# Fitting a minibinder to adenylyl-sulfate kinase

A surface rich in charged side chains and exposed backbone is comfortable in water. A binder must replace the hydrogen bonds it displaces while finding nonpolar surface to bury. That is the problem posed by this site on adenylyl-sulfate kinase from Bacteroidota. All structures and outcomes here are model predictions, untested by experiment.

Target sequence: MIIQLCGLSGAGKTTLASKVQQLGGQANLNIVIIDGDQYRKTLCKDLGFSYADRSENLRRLTRLAHDYSRQGKIAIISAIHPFREIRRELKARYPGIKTVFIDCPVEVLVQRDTKGLYKRALLPQNHPDKLHNLTGLGDRFDAPEDPDLHLRTAQMSVDHAAGLLLDFIRRHIKK

Starting binder, 77 residues: QPERYRNSPYYYNYRPDNPLLRAILLQLAEARARRDPEPYKNYGPDDGDGGDDEWPVDPSPEEAALIRLFRAARAAQ

Predicted starting complex, target first:
């Protein structure tokens, strides 16, 4: 089983995936997390943030997730997945992919902003610290039109969101 | 919510060319940064392919007021 998380930076994707892995382990589910930021240091070290590089990054992560799925594991890919074209390509190549939209309003993302990315993206155009390519403000983000699960996380505890995702996973595991 | 997708397919949560909405978001970001006195540094572009490190933190009174102002200003658009 492959879970494709989709959502902007700061939406809580890795925190949610970690909580689901913890709870799923108590129910004997073998959940592995594929963290896109982590693989930028190894498997995807050669890739930048162009449209082509972001798409190639997701191809590599999804191939790894598929390998885990063939071992009987549940692979959760924690990455933004910003483009409808790459999401469509990956679903065509791996038809069992489930897209989970982690939907968080921009004002909540800016309030969370623990890495300061949103502040840097909001700086004036000529400011030396301005971040020009933050997905959703400087770079394109295509919200999924028909996600397999839609989690509006802004007013939801991590435990509540993890419970919903875990229930979704258990309903979609084949017997 | 089809109208949100038709009107702004690249900027899901707000329109980036709205100067009022952008100014409120910047004030909110500045308020949040004051509660974290360590200044962040940009050593490279956004690593926005992966994980988010934290779940929501309760807003301060200033941040809550700015969130309400943003929502009211957006609704008036």
């Amino acid at each position: 089983m492959i879970i494709q998380l989709c959502g902007l930076s700061g939406a809580g994707k890795t925190t949610l995936a970690s909580k689901v892995q913890q709870l799923g382990g108590q129910a004997n589910l073998n959940i592995v997390i594929i963290d896109g930021d982590q693989y930028r240091k190894t498997l995807c070290k050669d890739l930048g943030f162009s449209y082509a590089d972001r798409s190639e990054n997701l191809r590599r992560l999804t191939r790894l997730a598929h390998d885990y799925s063939r071992q009987g594991k549940i692979a959760i890919i924690s990455a933004i997945h910003p483009f409808r074209e790459i999401r469509r390509e990956l679903k065509a190549r791996y038809p069992g992919i489930k897209t989970v939209f982690i939907d968080c309003p921009v004002e909540v993302l800016v309030q969370r902003d623990t890495k300061g990315l949103y502040k840097r993206a909001l700086l004036p155009q000529n400011h030396p610290d301005k971040l020009h390519n933050l997905t959703g403000l400087g770079d394109r983000f295509d919200a999924p039109e028909d996600p397999d699960l839609h989690l509006r996380t802004a007013q939801m505890s991590v435990d509540h969101a993890a419970g919903l995702l875990l229930d979704f996973i258990r309903r979609h595991i084949k017997k | 919510q089809p109208e949100r997708y038709r009107n702004s397919p690249y900027y899901y949560n707000y329109r980036p060319d709205n100067p009022l909405l952008r100014a409120i978001l910047l004030q909110l970001a500045e308020a949040r940064a004051r509660r974290d006195p360590e200044p962040y540094k940009n050593y490279g572009p956004d690593d926005g392919d992966g994980g988010d490190d934290e779940w929501p933190v309760d807003p301060s009174p200033e941040e809550a007021a700015l969130i309400r102002l943003f929502r009211a200003a957006r609704a008036a658009q």

The binder lays its second and fourth helices against the target helix carrying Glu107 and Gln111. A long binder loop, rich in glycine and aspartate, runs past the target's glycine-rich loop around Gly12, while a tyrosine-rich segment near the binder's N-terminus lies by target Leu137. Edits always refer to the binder. Each candidate is made from, and compared with, the baseline, meaning the best design so far.

## The edges of the interface

The first candidate, p.Arg74Tyr, leaves predicted binding about unchanged. Binder Arg74, in the fourth helix, forms a salt bridge with target Glu107, whereas the tyrosine finds no lasting partner. The bridge appears dispensable, perhaps because binder Arg71 also pairs with that glutamate. The starting design remains the baseline.

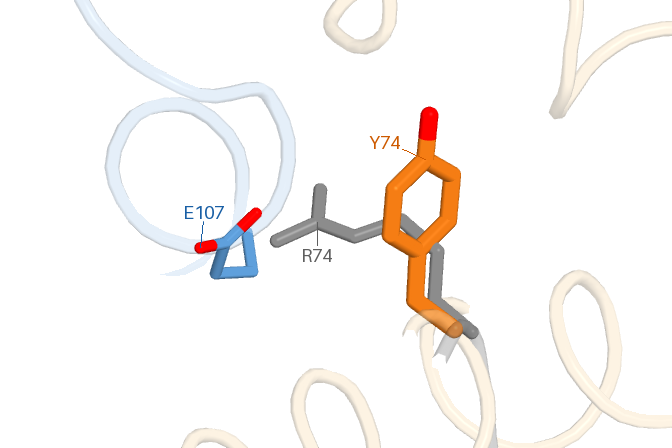
The p.Arg74Tyr edit beside target Glu107, with the old side chain in gray, the new one in orange and target residues in blue. Dashes in these pictures mark polar contacts in a single prediction; only those that persist from model to model count as bonds in the text.

With p.Tyr12Phe + p.Asp47Leu + p.Ile67Phe, predicted binding is reduced. Binder Tyr12 rests against target Phe101, Phe141 and Ala143 and hydrogen-bonds to Asp103; phenylalanine, lacking the hydroxyl, lies by target Gly136 and Leu137 instead. The new Leu47 reaches target Phe49 and Leu131, and Phe67 broadens its contact with the target helix, but binder Arg22 and Ala29 lose contacts. No single edit can be blamed, and all are dropped.

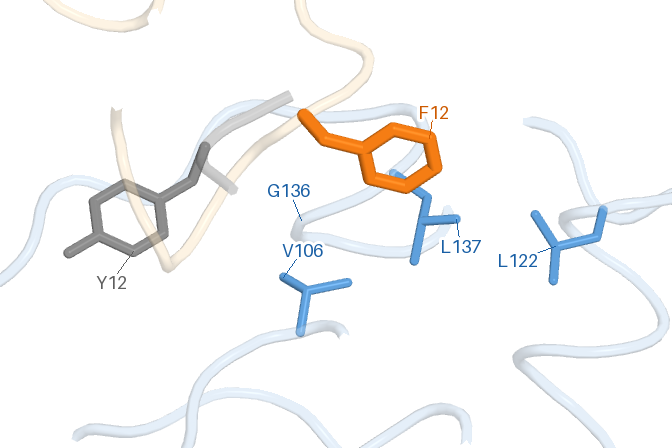
The p.Tyr12Phe edit with target Val106, Leu122, Gly136 and Leu137, the old binder overlaid on the new pose.

The combination p.Asn13Gln + p.Lys41Arg + p.Gly50Tyr makes no clear difference to predicted binding. Binder position 13 trades contact with target Val106 for a hydrogen bond to Asp103, and position 41 stays disengaged. In the long loop, Tyr50 meets target Leu117 and bonds through its backbone to Ser9, while binder Pro45 leaves target Phe49. These exchanges may cancel, and the baseline stays.

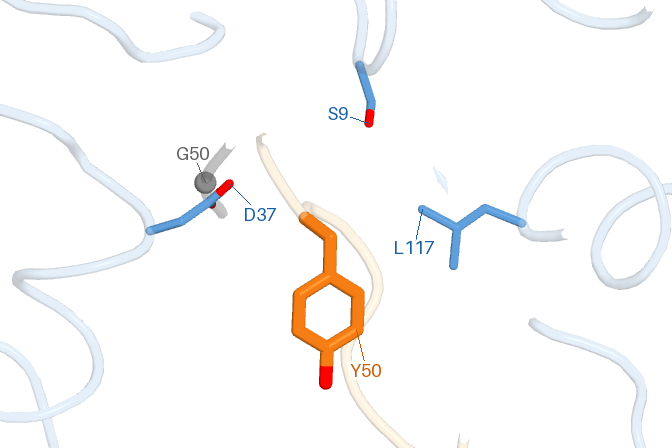
The p.Gly50Tyr edit with target Ser9, Asp37 and Leu117, the old binder overlaid on the new pose.

## The second helix and the stretch beyond it

For p.Ala33Gly, predicted binding is essentially unchanged. Binder Ala33 only grazes target Lys119, so removing its methyl group presumably sacrifices little. Nearby, binder Arg35 gains a hydrogen bond to the backbone of target Gln111, without evident benefit. The alanine is retained.

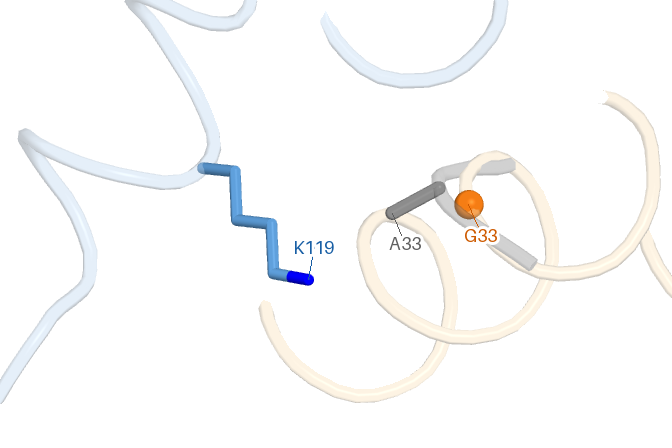
The p.Ala33Gly edit beside target Lys119.

The next candidate, p.Tyr43Arg, is more likely to bind, by the model. Tyr43, in the binder's long loop, has no persistent partner, and the arginine merely brushes target Arg120, so its own contacts do not explain the gain. The effect may be indirect: binder Arg32 now lies against target Arg112, binder Arg35 bonds to the backbone of target Gln111, and binder Pro39 meets target Thr114. This candidate becomes the baseline.

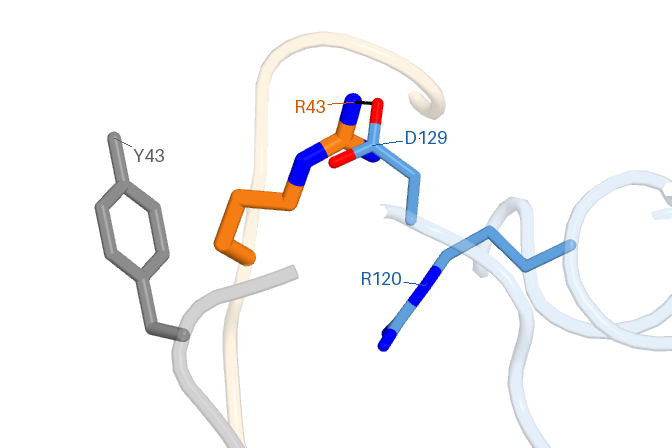
The p.Tyr43Arg edit with target Arg120 and Asp129.

Making p.Leu28Tyr brings a large predicted loss. Leu28, in the binder's second helix, nestles against target Glu107, Val110 and Gln111. With tyrosine there, the model cannot place the binder reliably, leaving no new contacts to interpret. A rigid ring with a polar tip is plausibly too large for a space that suits leucine, which stays.

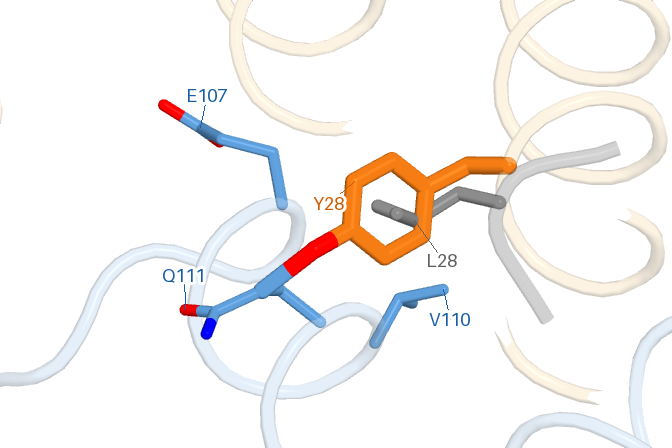
The p.Leu28Tyr edit with target Glu107, Val110 and Gln111.

## The long loop and its flanking helices

The set p.Trp55Ser + p.Phe70Met + p.Arg71Ile is predicted to impair binding severely. Binder Trp55 fills a pocket lined by target Gly12, Thr15, Leu16, Thr153, Ser157, Val158 and Ala161, and hydrogen-bonds to the backbone of Met156. Serine is far too small to cover that surface and only skims target Thr114. In the fourth helix, Met70 lacks the phenylalanine's contact with target Val106, and Ile71 cannot form the salt bridge to Glu107. The binder also moves on the target. The emptied pocket is a likely cause, though it is not tested alone. None of these edits is kept.

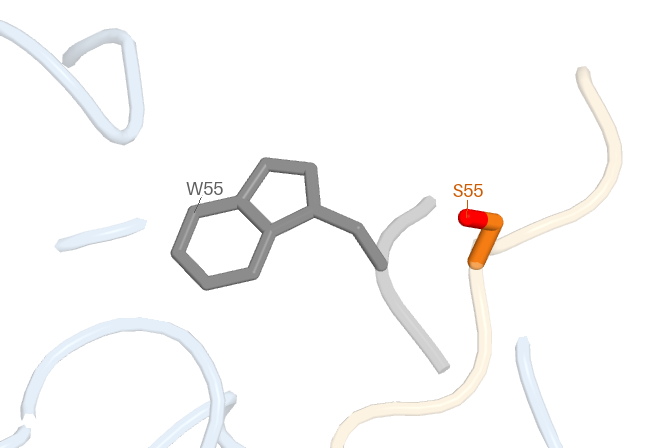
The p.Trp55Ser edit, with the old binder overlaid on the new pose and no target residue near enough to draw.

Predicted binding falls with p.Arg43Phe + p.Asp53Phe + p.Glu54Gln. Binder Asp53 hydrogen-bonds to the backbone of target Gly10 and Gly12, in the kind of loop whose amides cradle phosphate in many kinases. A carboxylate suits those amides, but phenylalanine cannot replace its bonds and leans on target Thr15 instead. Binder Phe43 meets target Lys115, Gln54 remains marginal, and the binder repositions. Losing the carboxylate and losing Arg43 could both contribute, and the baseline holds.

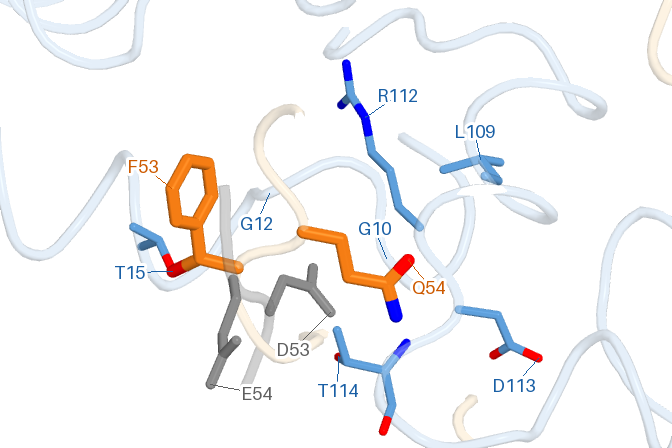
The p.Asp53Phe + p.Glu54Gln edits with target residues including Gly10, Gly12, Thr15 and Thr114.

Under p.Arg22Gly + p.Gly51Ile + p.Pro56Leu, the design is less likely to bind, by the model. Binder Arg22 bonds to the backbone of target Ala121 and covers Leu122, which glycine scarcely reaches. Binder Gly51 makes backbone hydrogen bonds to target Thr14 and Asp37 that vanish with isoleucine, and Leu56 gives up the proline's contact with target Arg112. The binder settles differently, perhaps partly because glycine and proline favor loop shapes that their replacements do not. The set is discarded.

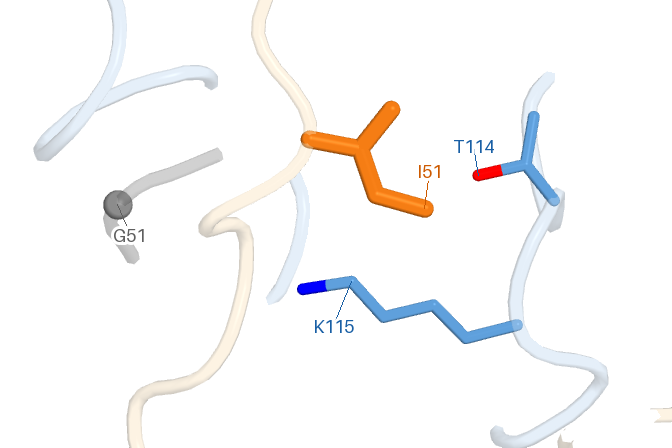
The p.Gly51Ile edit with target Thr114 and Lys115, the old binder overlaid on the new pose.

The charge reversal p.Glu54Lys leaves predicted binding much as it was. Binder Glu54 only lightly touches target Thr15 and Thr114, and lysine makes no stable contact. Charge seems to matter little here, even right beside Asp53 in the binder's loop. The baseline is not replaced.

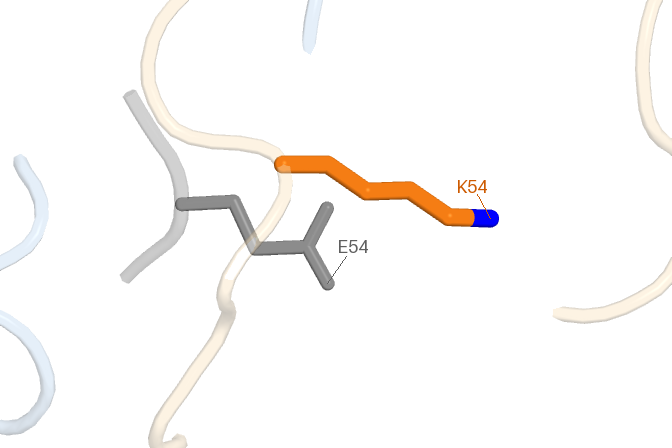
The p.Glu54Lys edit, with the old binder overlaid on the new pose and no target residue within drawing range.

## The helical face and the N-terminal segment

A predicted loss follows p.Arg32Trp. Binder Arg32, in the second helix, hydrogen-bonds to the backbone of target Gln111 and Arg112. Tryptophan still lies against both and bonds to the backbone of target Asp113, but the original bonds disappear, as does the one from binder Arg35. Arginine's flexible, donor-rich side chain probably serves these backbone carbonyls better than an indole with a single donor, and it is kept.

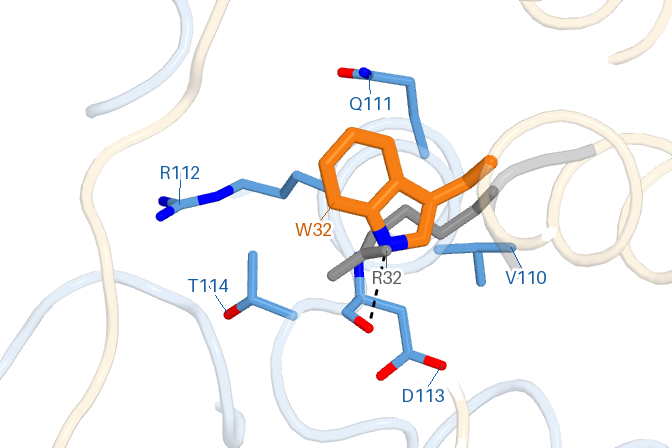
The p.Arg32Trp edit with target Val110, Gln111, Arg112, Asp113 and Thr114.

With p.Tyr12Trp, predicted binding holds about level. In the current baseline, binder Tyr12 only brushes target Gly136 and Phe141, whereas tryptophan rests against target Leu8 and Val106. The added nonpolar contact brings no clear advantage, possibly because this segment can sit in several comparable ways. The edit is not carried forward.

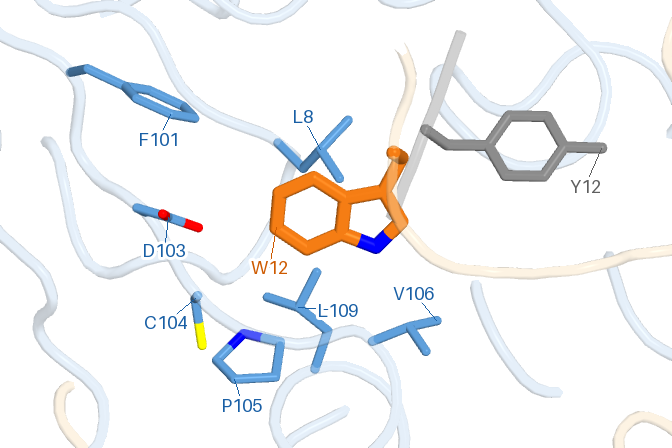
The p.Tyr12Trp edit with target residues including Leu8, Phe101, Asp103 and Val106.

For p.Ser8Leu + p.Leu28Tyr + p.Arg71Glu, predicted binding is sharply reduced, and the model finds no dependable arrangement of the complex. In the baseline, binder Ser8 hardly engages target Arg84, but binder Arg71 pairs with target Glu107, where a glutamate would bring like charges together. Because p.Leu28Tyr produces a similar collapse alone, this result says little about the other edits. All are dropped.

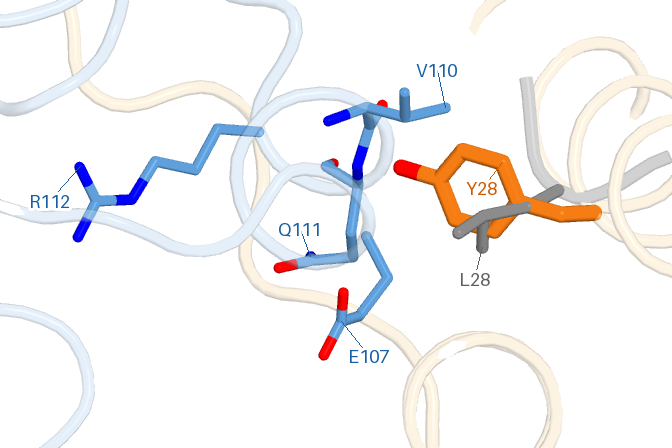
The p.Leu28Tyr edit with target Glu107, Val110, Gln111 and Arg112, the variant overlaid on the earlier design's pose.

## The acidic loop and the contacts on either side

Introducing p.Gly48Pro + p.Glu54Gly + p.Asp58Glu improves predicted binding. Binder Gly48 only skims target Asp37 and Ile80, while proline sits against target Phe49, Leu131, Asn133 and Leu134. Its ring suits this largely nonpolar patch and may stiffen the loop. Binder Gly54 makes a backbone hydrogen bond to target Thr15, and position 58 remains peripheral. Elsewhere, binder Glu30 gains a salt bridge with target Lys119 and binder Arg43 bonds to the backbone of target Pro128, although binder Asp47 loses its bridge to target Arg54. Credit cannot be divided among the edits, which together enter the baseline.

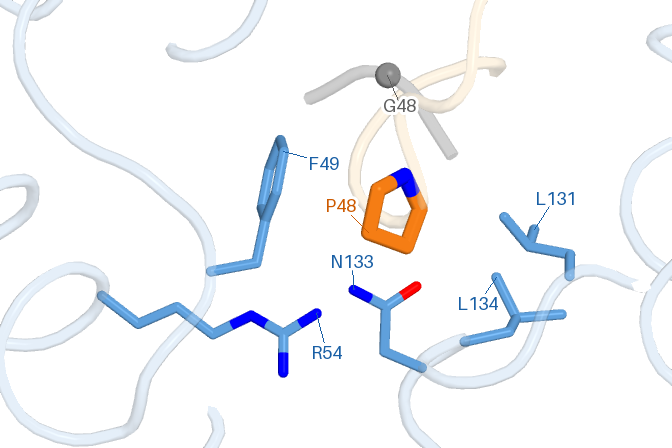
The p.Gly48Pro edit with target Phe49, Arg54, Leu131, Asn133 and Leu134, the old binder overlaid on the new pose.

The candidate p.Ser8Asp + p.Tyr11Ile + p.Arg32Ile is far less likely to bind, by the model. Binder positions 8 and 11 start without firm contacts; Asp8 gains a salt bridge with target Arg84, and Ile11 makes only glancing contact. Binder Arg32, by now bonded to the backbone of target Gln111, Arg112 and Asp113, gives way to an isoleucine that merely rests on Gln111. Together with the tryptophan result, this points to the arginine's hydrogen bonds, although the other edits may contribute. The baseline stands.

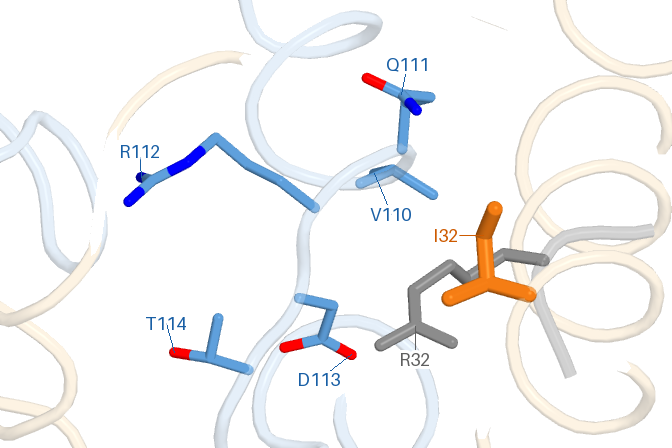
The p.Arg32Ile edit with target Val110, Gln111, Arg112, Asp113 and Thr114.

The edits p.Tyr5Glu + p.Pro59Ala + p.Ile67His are predicted to impair binding. Glu5, in the binder's first helix, loses the tyrosine's faint contact with target Arg140. Binder Ala59 still touches target Gln111, and His67 adds contact with target Val108 and a bond to the backbone of Glu107. These local changes do not explain the loss, which may reflect hydrogen bonds lost by binder Arg22, Asp52 and Asp53. The edits are not adopted.

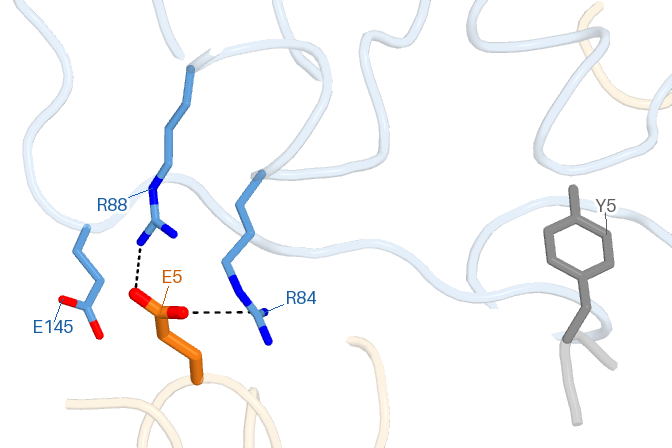
The p.Tyr5Glu edit with target Arg84, Arg88 and Glu145, the old binder overlaid on the new pose.

## What this target wants

The best design carries p.Tyr43Arg + p.Gly48Pro + p.Glu54Gly + p.Asp58Glu. Its predicted binding is greatly improved over the start, and the model is confident in its interface.

Final binder: QPERYRNSPYYYNYRPDNPLLRAILLQLAEARARRDPEPYKNRGPDDPDGGDDGWPVEPSPEEAALIRLFRAARAAQ

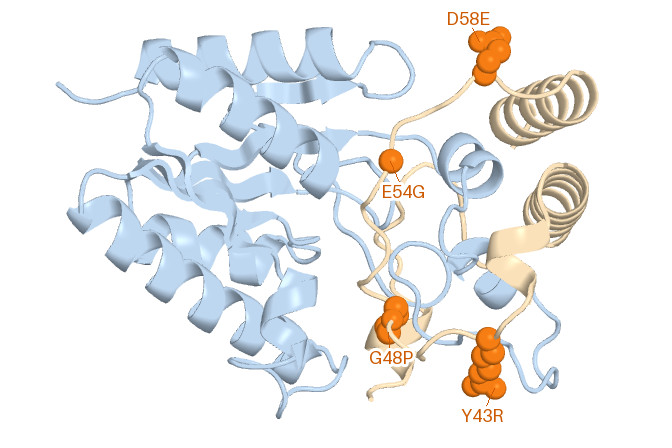
The whole final complex, with the target in pale blue, the binder in pale orange and side chains that differ from the start as orange spheres.

Against the target helix, the predictions favor a compact aliphatic side chain at binder position 28, beside target Val110, and arginine at 32 to bond with the backbone from target Gln111 to Asp113. These have the most direct support. Binder Arg22, Leu25 and Leu26 cover target Leu122, while binder Ile67, Phe70 and Arg71 surround target Glu107, though none is tested alone.

In the long loop, the predictions favor arginine at binder position 43, which ends up paired with target Asp129. They are also consistent with proline at 48 against target Phe49, flexible glycines at 51 and 54, and tryptophan at 55 in the pocket by target Leu16 and Val158. The target's glycine-rich loop appears to want a carboxylate, supplied in the final model by binder Asp52, which bonds to the backbone from target Gly10 to Thr14 and pairs with Lys13.

Binder positions 12, 33, 54 and 74 tolerate the single substitutions tried. The predictions argue against tyrosine at 28 and hydrophobic replacements at 32 and, less directly, against shrinking Trp55 or trading the acidic loop's backbone-binding groups for bulky nonpolar ones.